The starting design is a 66-residue minibinder that lays its second strand along a strand of its target, a putative N-acetylgalactosaminyl-diphosphoundecaprenol glucuronosyltransferase from Flavobacteriaceae.

Target sequence: MQTDDLWKPQKLEKQLKFMLAYNANVSFSSYDLMTENGKHLSKTVKALPKLSYKKFLKCNYIGNLTGMYNAKTLGKIYAPNLRKCQDWLLWLSAVKKSNKPAIGLKESLAIYRVRKNSISANKFNLLKYNYLVYRRGLGFSVLKSLYCLTLFLAEYFFVKSKQTVTSQKM

Starting design: QPPPRRVTVRLPDPAAAAEAKRKGEPPKPLHEFVVLVNSERLLEQAKEQVEKGEVGIAVTEVVEDQ

Structure prediction before any mutation:
Amino acid sequence: MQTDDLWKPQKLEKQLKFMLAYNANVSFSSYDLMTENGKHLSKTVKALPKLSYKKFLKCNYIGNLTGMYNAKTLGKIYAPNLRKCQDWLLWLSAVKKSNKPAIGLKESLAIYRVRKNSISANKFNLLKYNYLVYRRGLGFSVLKSLYCLTLFLAEYFFVKSKQTVTSQKM
Amino acid sequence: QPPPRRVTVRLPDPAAAAEAKRKGEPPKPLHEFVVLVNSERLLEQAKEQVEKGEVGIAVTEVVEDQ
Repeated sequence: MQTDDLWKPQKLEKQLKFMLAYNANVSFSSYDLMTENGKHLSKTVKALPKLSYKKFLKCNYIGNLTGMYNAKTLGKIYAPNLRKCQDWLLWLSAVKKSNKPAIGLKESLAIYRVRKNSISANKFNLLKYNYLVYRRGLGFSVLKSLYCLTLFLAEYFFVKSKQTVTSQKM
Repeated sequence: QPPPRRVTVRLPDPAAAAEAKRKGEPPKPLHEFVVLVNSERLLEQAKEQVEKGEVGIAVTEVVEDQ
């Protein structure tokens, strides 16, 4: 049984063409969900058409396996050594350096494997790691980090939770 | 969890590539894009999509980000 996430066929070609067509510095895509056993859940997490730095600070809107950035324009982007949130910090840095929103590709280019037990355990730690992103990753003060965490909770429960939709099988 | 690895995807300029080959130099890429992969499976998929020539790209760099 495979345990890894997957890219769809032609993901690189499609996303590269998208980046060039829109002159984007950062892009990402929608992605489908599957079970740990590899069964498709017929659910898709929809990419936002545009993702500003301010919006991105509120919640991690870039699926880890869907991001792409222009290294010619931005140079190599390095994330702080902060486990479990390195990807979010890397893409935050890329969007900030870009000085323009990340651009979302509506087509699903990837398939994310949902793990039942890992999701439950990770959710209890989610607040801790989000706080550390603000406090240690971004260097915000304690008060600013707690404020950002409250914005994260609001965004997570009232906005981001609505991005997952039932999809037609491809 | 292992740290993500960068995969750089480069699009060469065909005219510049031909001139670099005549001079015995590597071609200069026109565009460089980076994706993150966190498994050997995704790295192999990246190589496969490049090797099939779907976008005419050479994967030239894998960098682990720590």

Binder E32 and V34 make backbone hydrogen bonds with target Y69, A71 and K72, while binder F33 lies among target L16, M19, L20, M68 and N70. Binder V35, V37 and the second helix gather around target W7. These structures, and every change in binding below, come from computer prediction rather than laboratory measurement. Each mutation is made in the binder, on the running best, which at first is the starting design.

## V55K

Binder V55, in a loop, rests against target E13 and L16. Would the V55K variant be a stronger or a weaker candidate? Neither; it is predicted to be equivalent. The lysine finds no lasting partner despite the nearby glutamate, while binder P29 gains a backbone hydrogen bond to target K72.

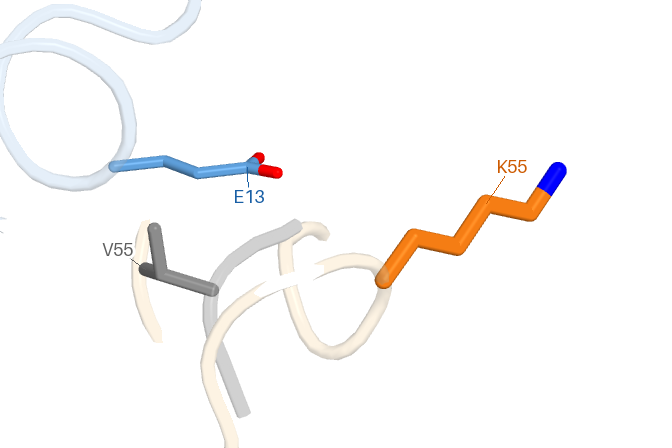
V55K near target E13, with the old binder overlaid on the new pose, the old side chain gray, the new one orange and the target's residues blue. These views use one predicted model apiece and draw its polar contacts as dashes; the text follows the consensus of the predictions, so the two can differ.

## R41E

In the second helix, binder R41 hydrogen-bonds to target Q2 and touches D4 and L6. True or false: R41E leaves predicted binding about the same? True. The glutamate gives up those contacts and sits near the like-charged target D4, which suggests that this edge contributes little.

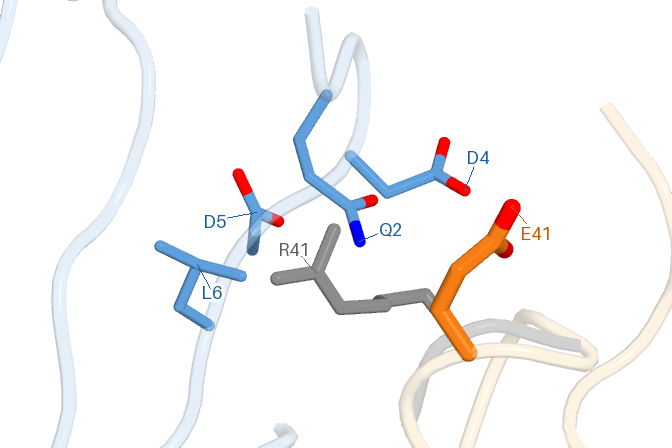
R41E with target Q2, D4, D5 and L6.

## D65E

The binder's loop residue D65 leans on target Y78. Does D65E help or hurt? Neither, by the prediction. The longer side chain forms a salt bridge with target K76 instead, perhaps an even trade.

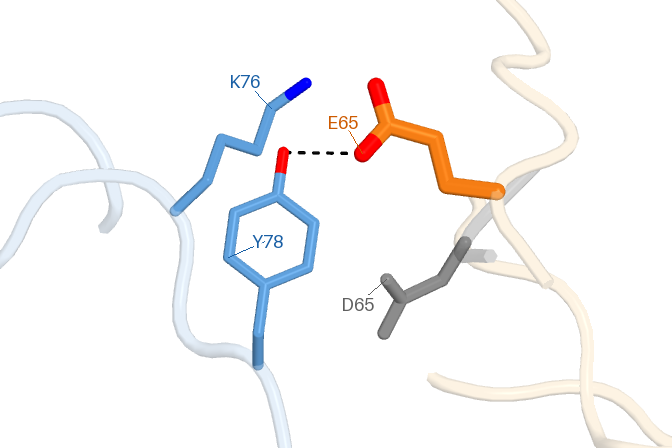
D65E with target K76 and Y78, the old binder overlaid on the new pose.

## L36V

On the second strand, binder L36 meets target L90 and W91. Does L36V sacrifice binding strength? No, modelled strength is preserved. The shorter valine touches target N64 instead, so reaching that hydrophobic pair appears dispensable.

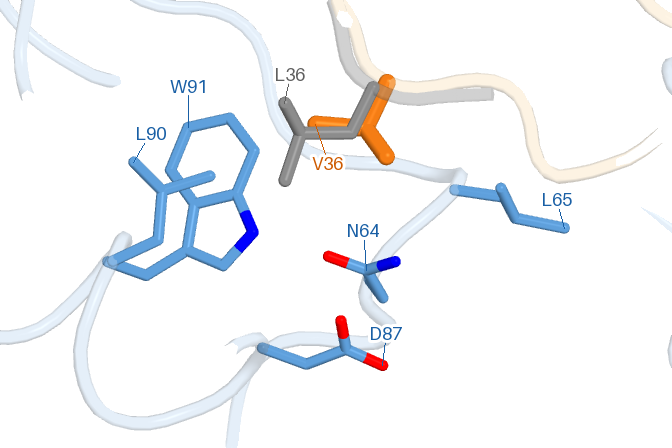
L36V with target N64, L65, D87, L90 and W91.

## V55N

Return to binder V55, against target E13 and L16. Would you expect V55N to bind more tightly or more loosely than the running best? Neither; it is predicted to bind about as well. Asparagine hydrogen-bonds to target E13, possibly making up for the lost nonpolar contact.

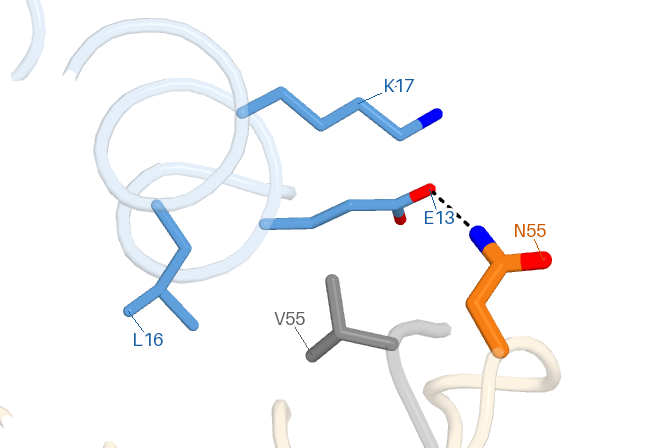
V55N with target E13, L16 and K17.

## Q45M

Binder Q45, in the second helix, lies against target W7 and hydrogen-bonds to its backbone. Is Q45M a stronger or a weaker candidate? The two look equivalent in the prediction. Methionine loses the hydrogen bond but touches both target L6 and W7, which may compensate.

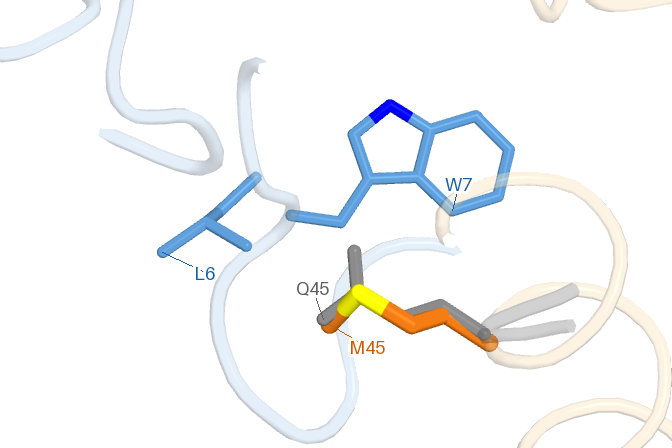
Q45M with target L6 and W7.

## V55R

Now V55R replaces the valine beside target E13 and L16. Suppose someone claims that this variant and the running best are predicted to bind about equally: true or false? True. Like lysine, arginine settles on no target residue, so the valine's contacts seem easy to spare.

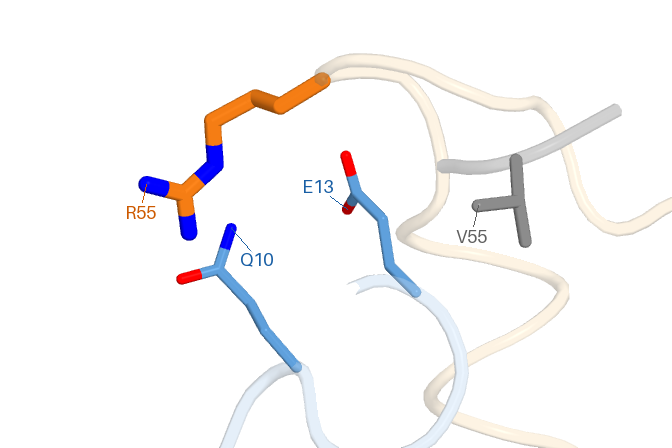
V55R with target Q10 and E13, the old binder overlaid on the new pose.

## L42R

Binder L42, in the second helix, presses against target L6 and W7. Does L42R help or hurt? Neither, as computed. Arginine keeps both contacts and adds a salt bridge to target D4, a hydrogen bond to the D5 backbone and contact with L65. Its binder neighbours S39 and R41 lose contacts in the same region, which may cancel the gain.

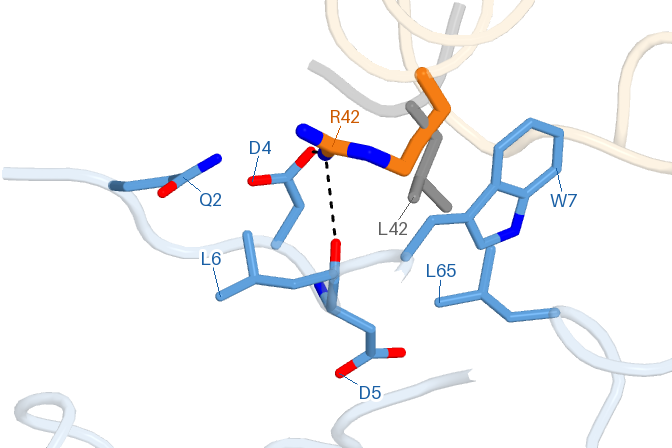
L42R with target Q2, D4, D5, L6, W7 and L65.

## P4A

In the binder's N-terminal loop, P4 only grazes target D87. Does P4A cost binding strength? No, predicted strength holds. Alanine brushes target N64 and D87, and the rigid proline ring appears unnecessary here.

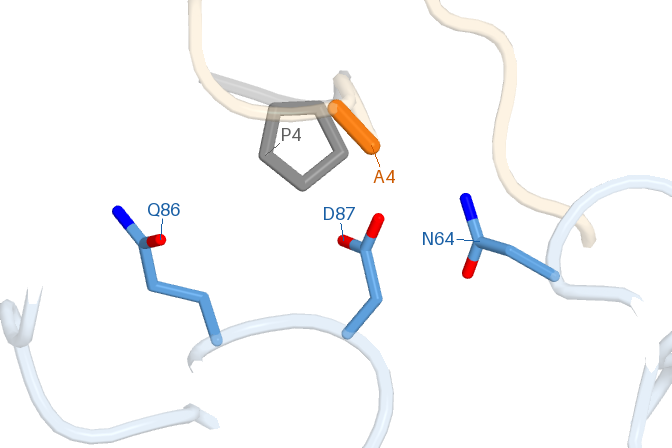
P4A with target N64, Q86 and D87.

## L36M

Consider again binder L36, on target L90 and W91. Should L36M bind more tightly or more loosely? It is expected to bind about as well. Methionine keeps the same partners, apparently one hydrophobic side chain standing in for another.

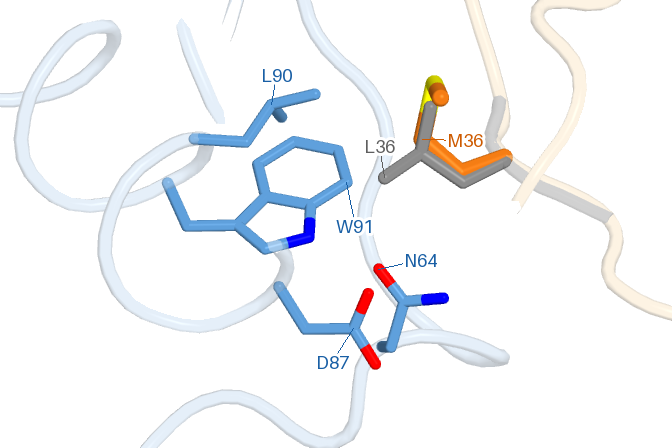
L36M with target N64, D87, L90 and W91.

## I57F

Binder I57, in a loop, just reaches target L16. Would I57F make a stronger or a weaker candidate? Neither, according to the prediction. The ring makes fuller contact with target L16, but that alone seems insufficient to matter.

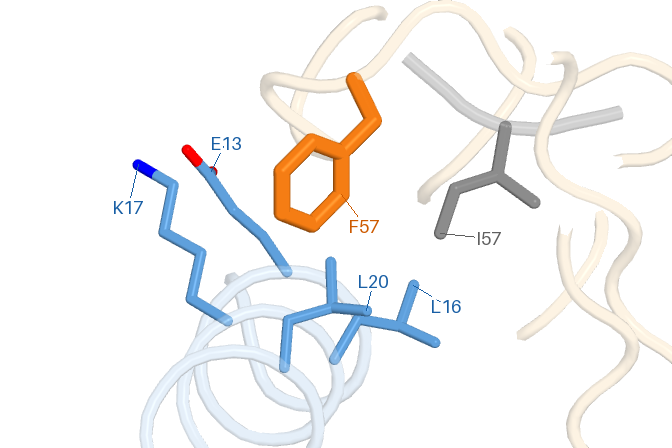
I57F with target E13, L16, K17 and L20.

## N38S

The binder's loop residue N38 has no consistent target partner. True or false: N38S roughly matches the running best in predicted binding? True. Serine only skims target D5, so probably little is gained or lost.

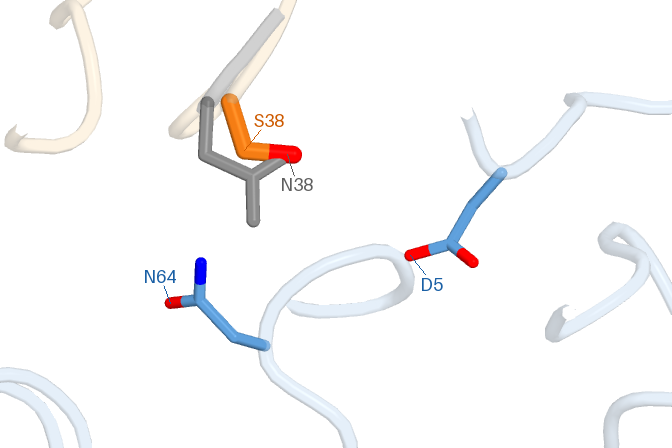
N38S with target D5 and N64.

## Q49G

From the second helix, binder Q49 hydrogen-bonds to the backbone of target K8, K11 and L12 and touches Q10. Does Q49G help or hurt? Neither, in the prediction, although glycine keeps none of those contacts. Binder P29 and V34 pick up contacts with target K72 and K76 respectively, but the contacts do not clearly explain this tolerance.

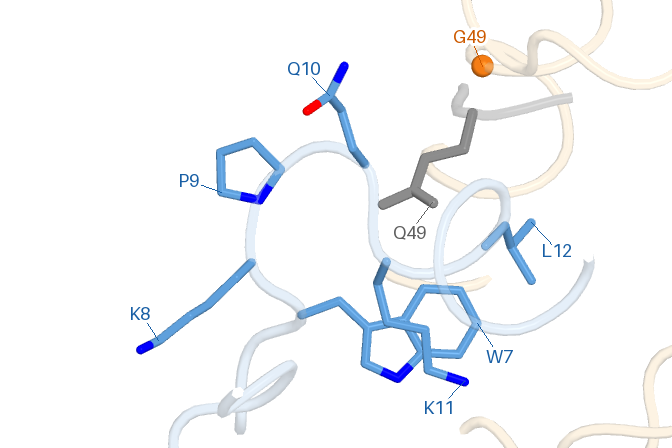
Q49G with target W7, K8, P9, Q10, K11 and L12.

## E32M

On the second strand, binder E32 pairs backbone to backbone with target A71 and K72. Does E32M sacrifice binding strength? No, computed strength is preserved. Methionine keeps the bond to target A71 and rests against it, though the K72 bond goes. Pairing through the backbone presumably leaves some freedom in the side chain.

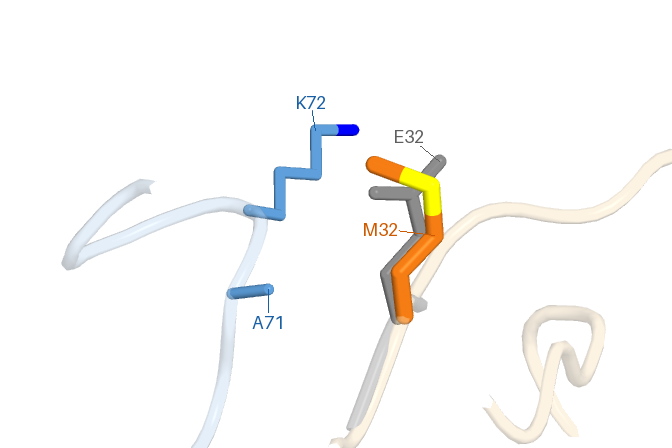
E32M with target A71 and K72.

## P4R

Binder P4, remember, has only a glancing contact with target D87. Can you tell whether P4R binds more tightly or more loosely? Neither, as modelled. Arginine forms a salt bridge with target D87 and both touches and hydrogen-bonds to Q86. Such polar contacts may only repay the cost of shedding water.

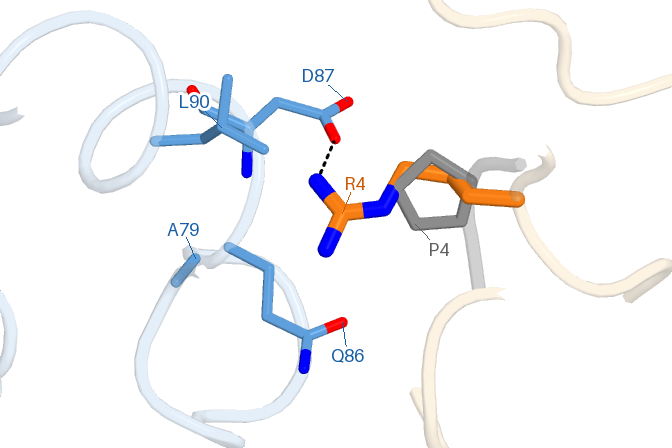
P4R with target A79, Q86, D87 and L90.

## E54F

The running best is still the starting design, whose loop residue E54 sits near the like-charged target E13. Would E54F be a stronger or a weaker candidate? Stronger, the prediction says, and it becomes the running best.

Phenylalanine lies against L12, E13 and L16 on the target's helix. The backbone of binder V55 now hydrogen-bonds to target E13 and K17, and that of binder P29 to target K72, while binder V9 leaves target L16. Relief of repulsion is probably not the whole reason, since the like charges also separate in R41E, D65E, V55N and Q49G without benefit. More likely, the ring covers nonpolar surface and seats the loop against the helix.

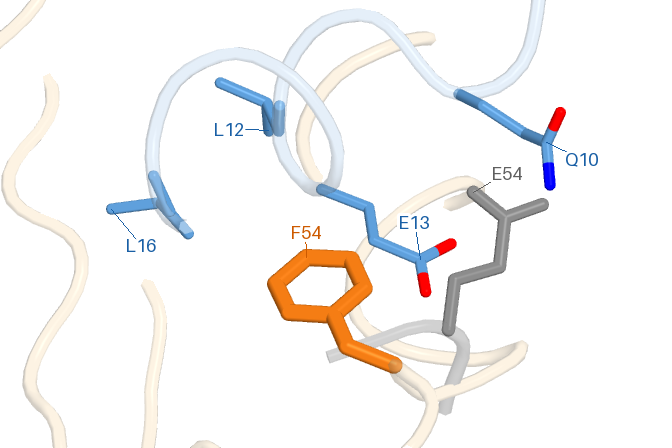
E54F with target Q10, L12, E13 and L16.

## L11R

Binder L11, on the first strand, lightly touches target L16 and L20. With E54F in place, does L11R help or hurt? It helps predicted binding and is carried forward.

The arginine itself only grazes target L20. Elsewhere, binder V9 regains target L16, binder E64 replaces D65 in a salt bridge with target K76, and binder N38 loses a hydrogen bond to target D5 seen in the E54F variant. The benefit may come from a shift in how the binder sits, since the arginine's own contacts do not explain it.

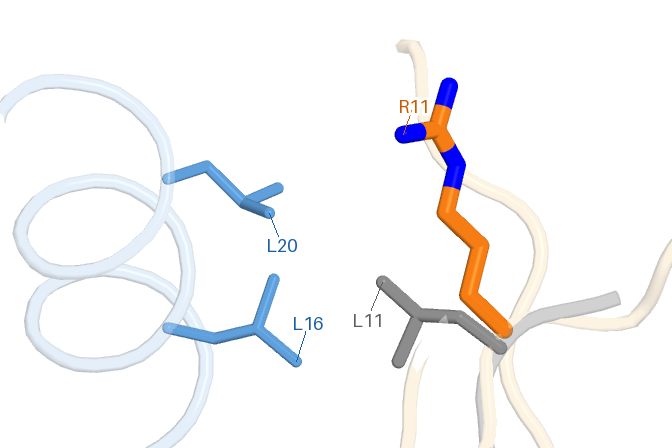
L11R with target L16 and L20.

## P3H

Binder P3, in the N-terminal loop, makes no lasting contact with the target. True or false: P3H and the running best are predicted to bind about equally? False; the variant is predicted to bind worse and is dropped. Histidine brushes target Q86, and binder V9 loses target L16. The proline may help hold the binder's shape, though the contacts leave the cause uncertain.

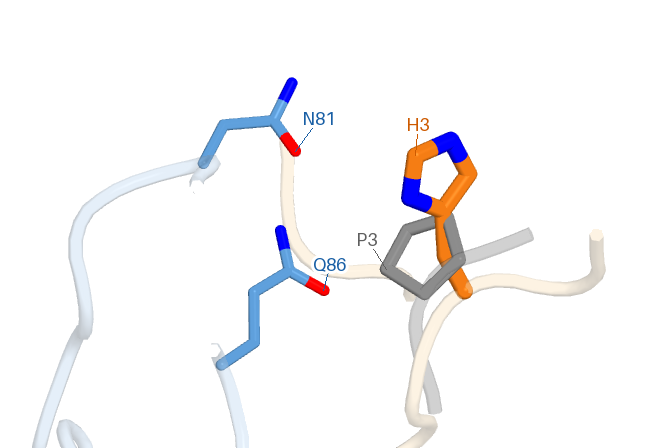
P3H with target N81 and Q86.

## What the target wants

The overall best is L11R/E54F, which has a confidently modelled interface and is predicted to bind far better than the starting design.

Final design: QPPPRRVTVRRPDPAAAAEAKRKGEPPKPLHEFVVLVNSERLLEQAKEQVEKGFVGIAVTEVVEDQ

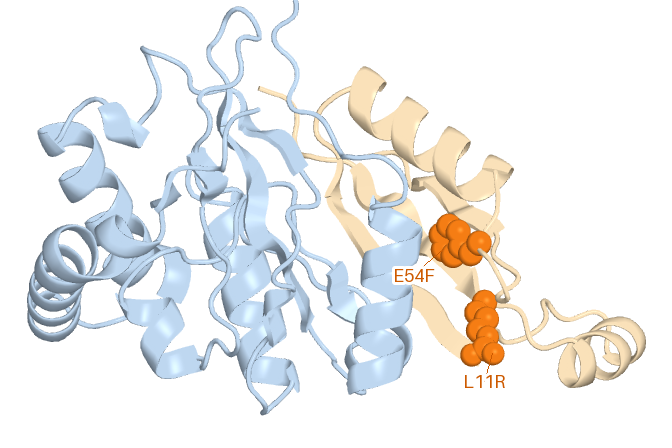
The whole final complex, with the target pale blue, the binder pale orange and the L11R/E54F side chains as orange spheres.

The predictions favor a binder that pairs its backbone at positions 32 and 34 with target A71 and Y69, with hydrophobic side chains alongside. Binder F33 covers the patch around target L16, M19, L20 and M68, and binder V35, V37, L42 and A46 surround target W7. Most of these positions are untested by mutation, so their importance is inferred from the structure.

On that base, the predictions favor phenylalanine over glutamate at binder position 54, facing target L12, E13 and L16, and arginine over leucine at binder position 11. They also favor keeping binder P3, where histidine is the mutation to avoid. Binder positions 4, 32, 36, 38, 41, 42, 45, 49, 55, 57 and 65 tolerate the mutations tried without gaining from them. Avoid relying on an extra salt bridge alone: those that D65E, L42R and P4R add all leave predicted binding about where it was.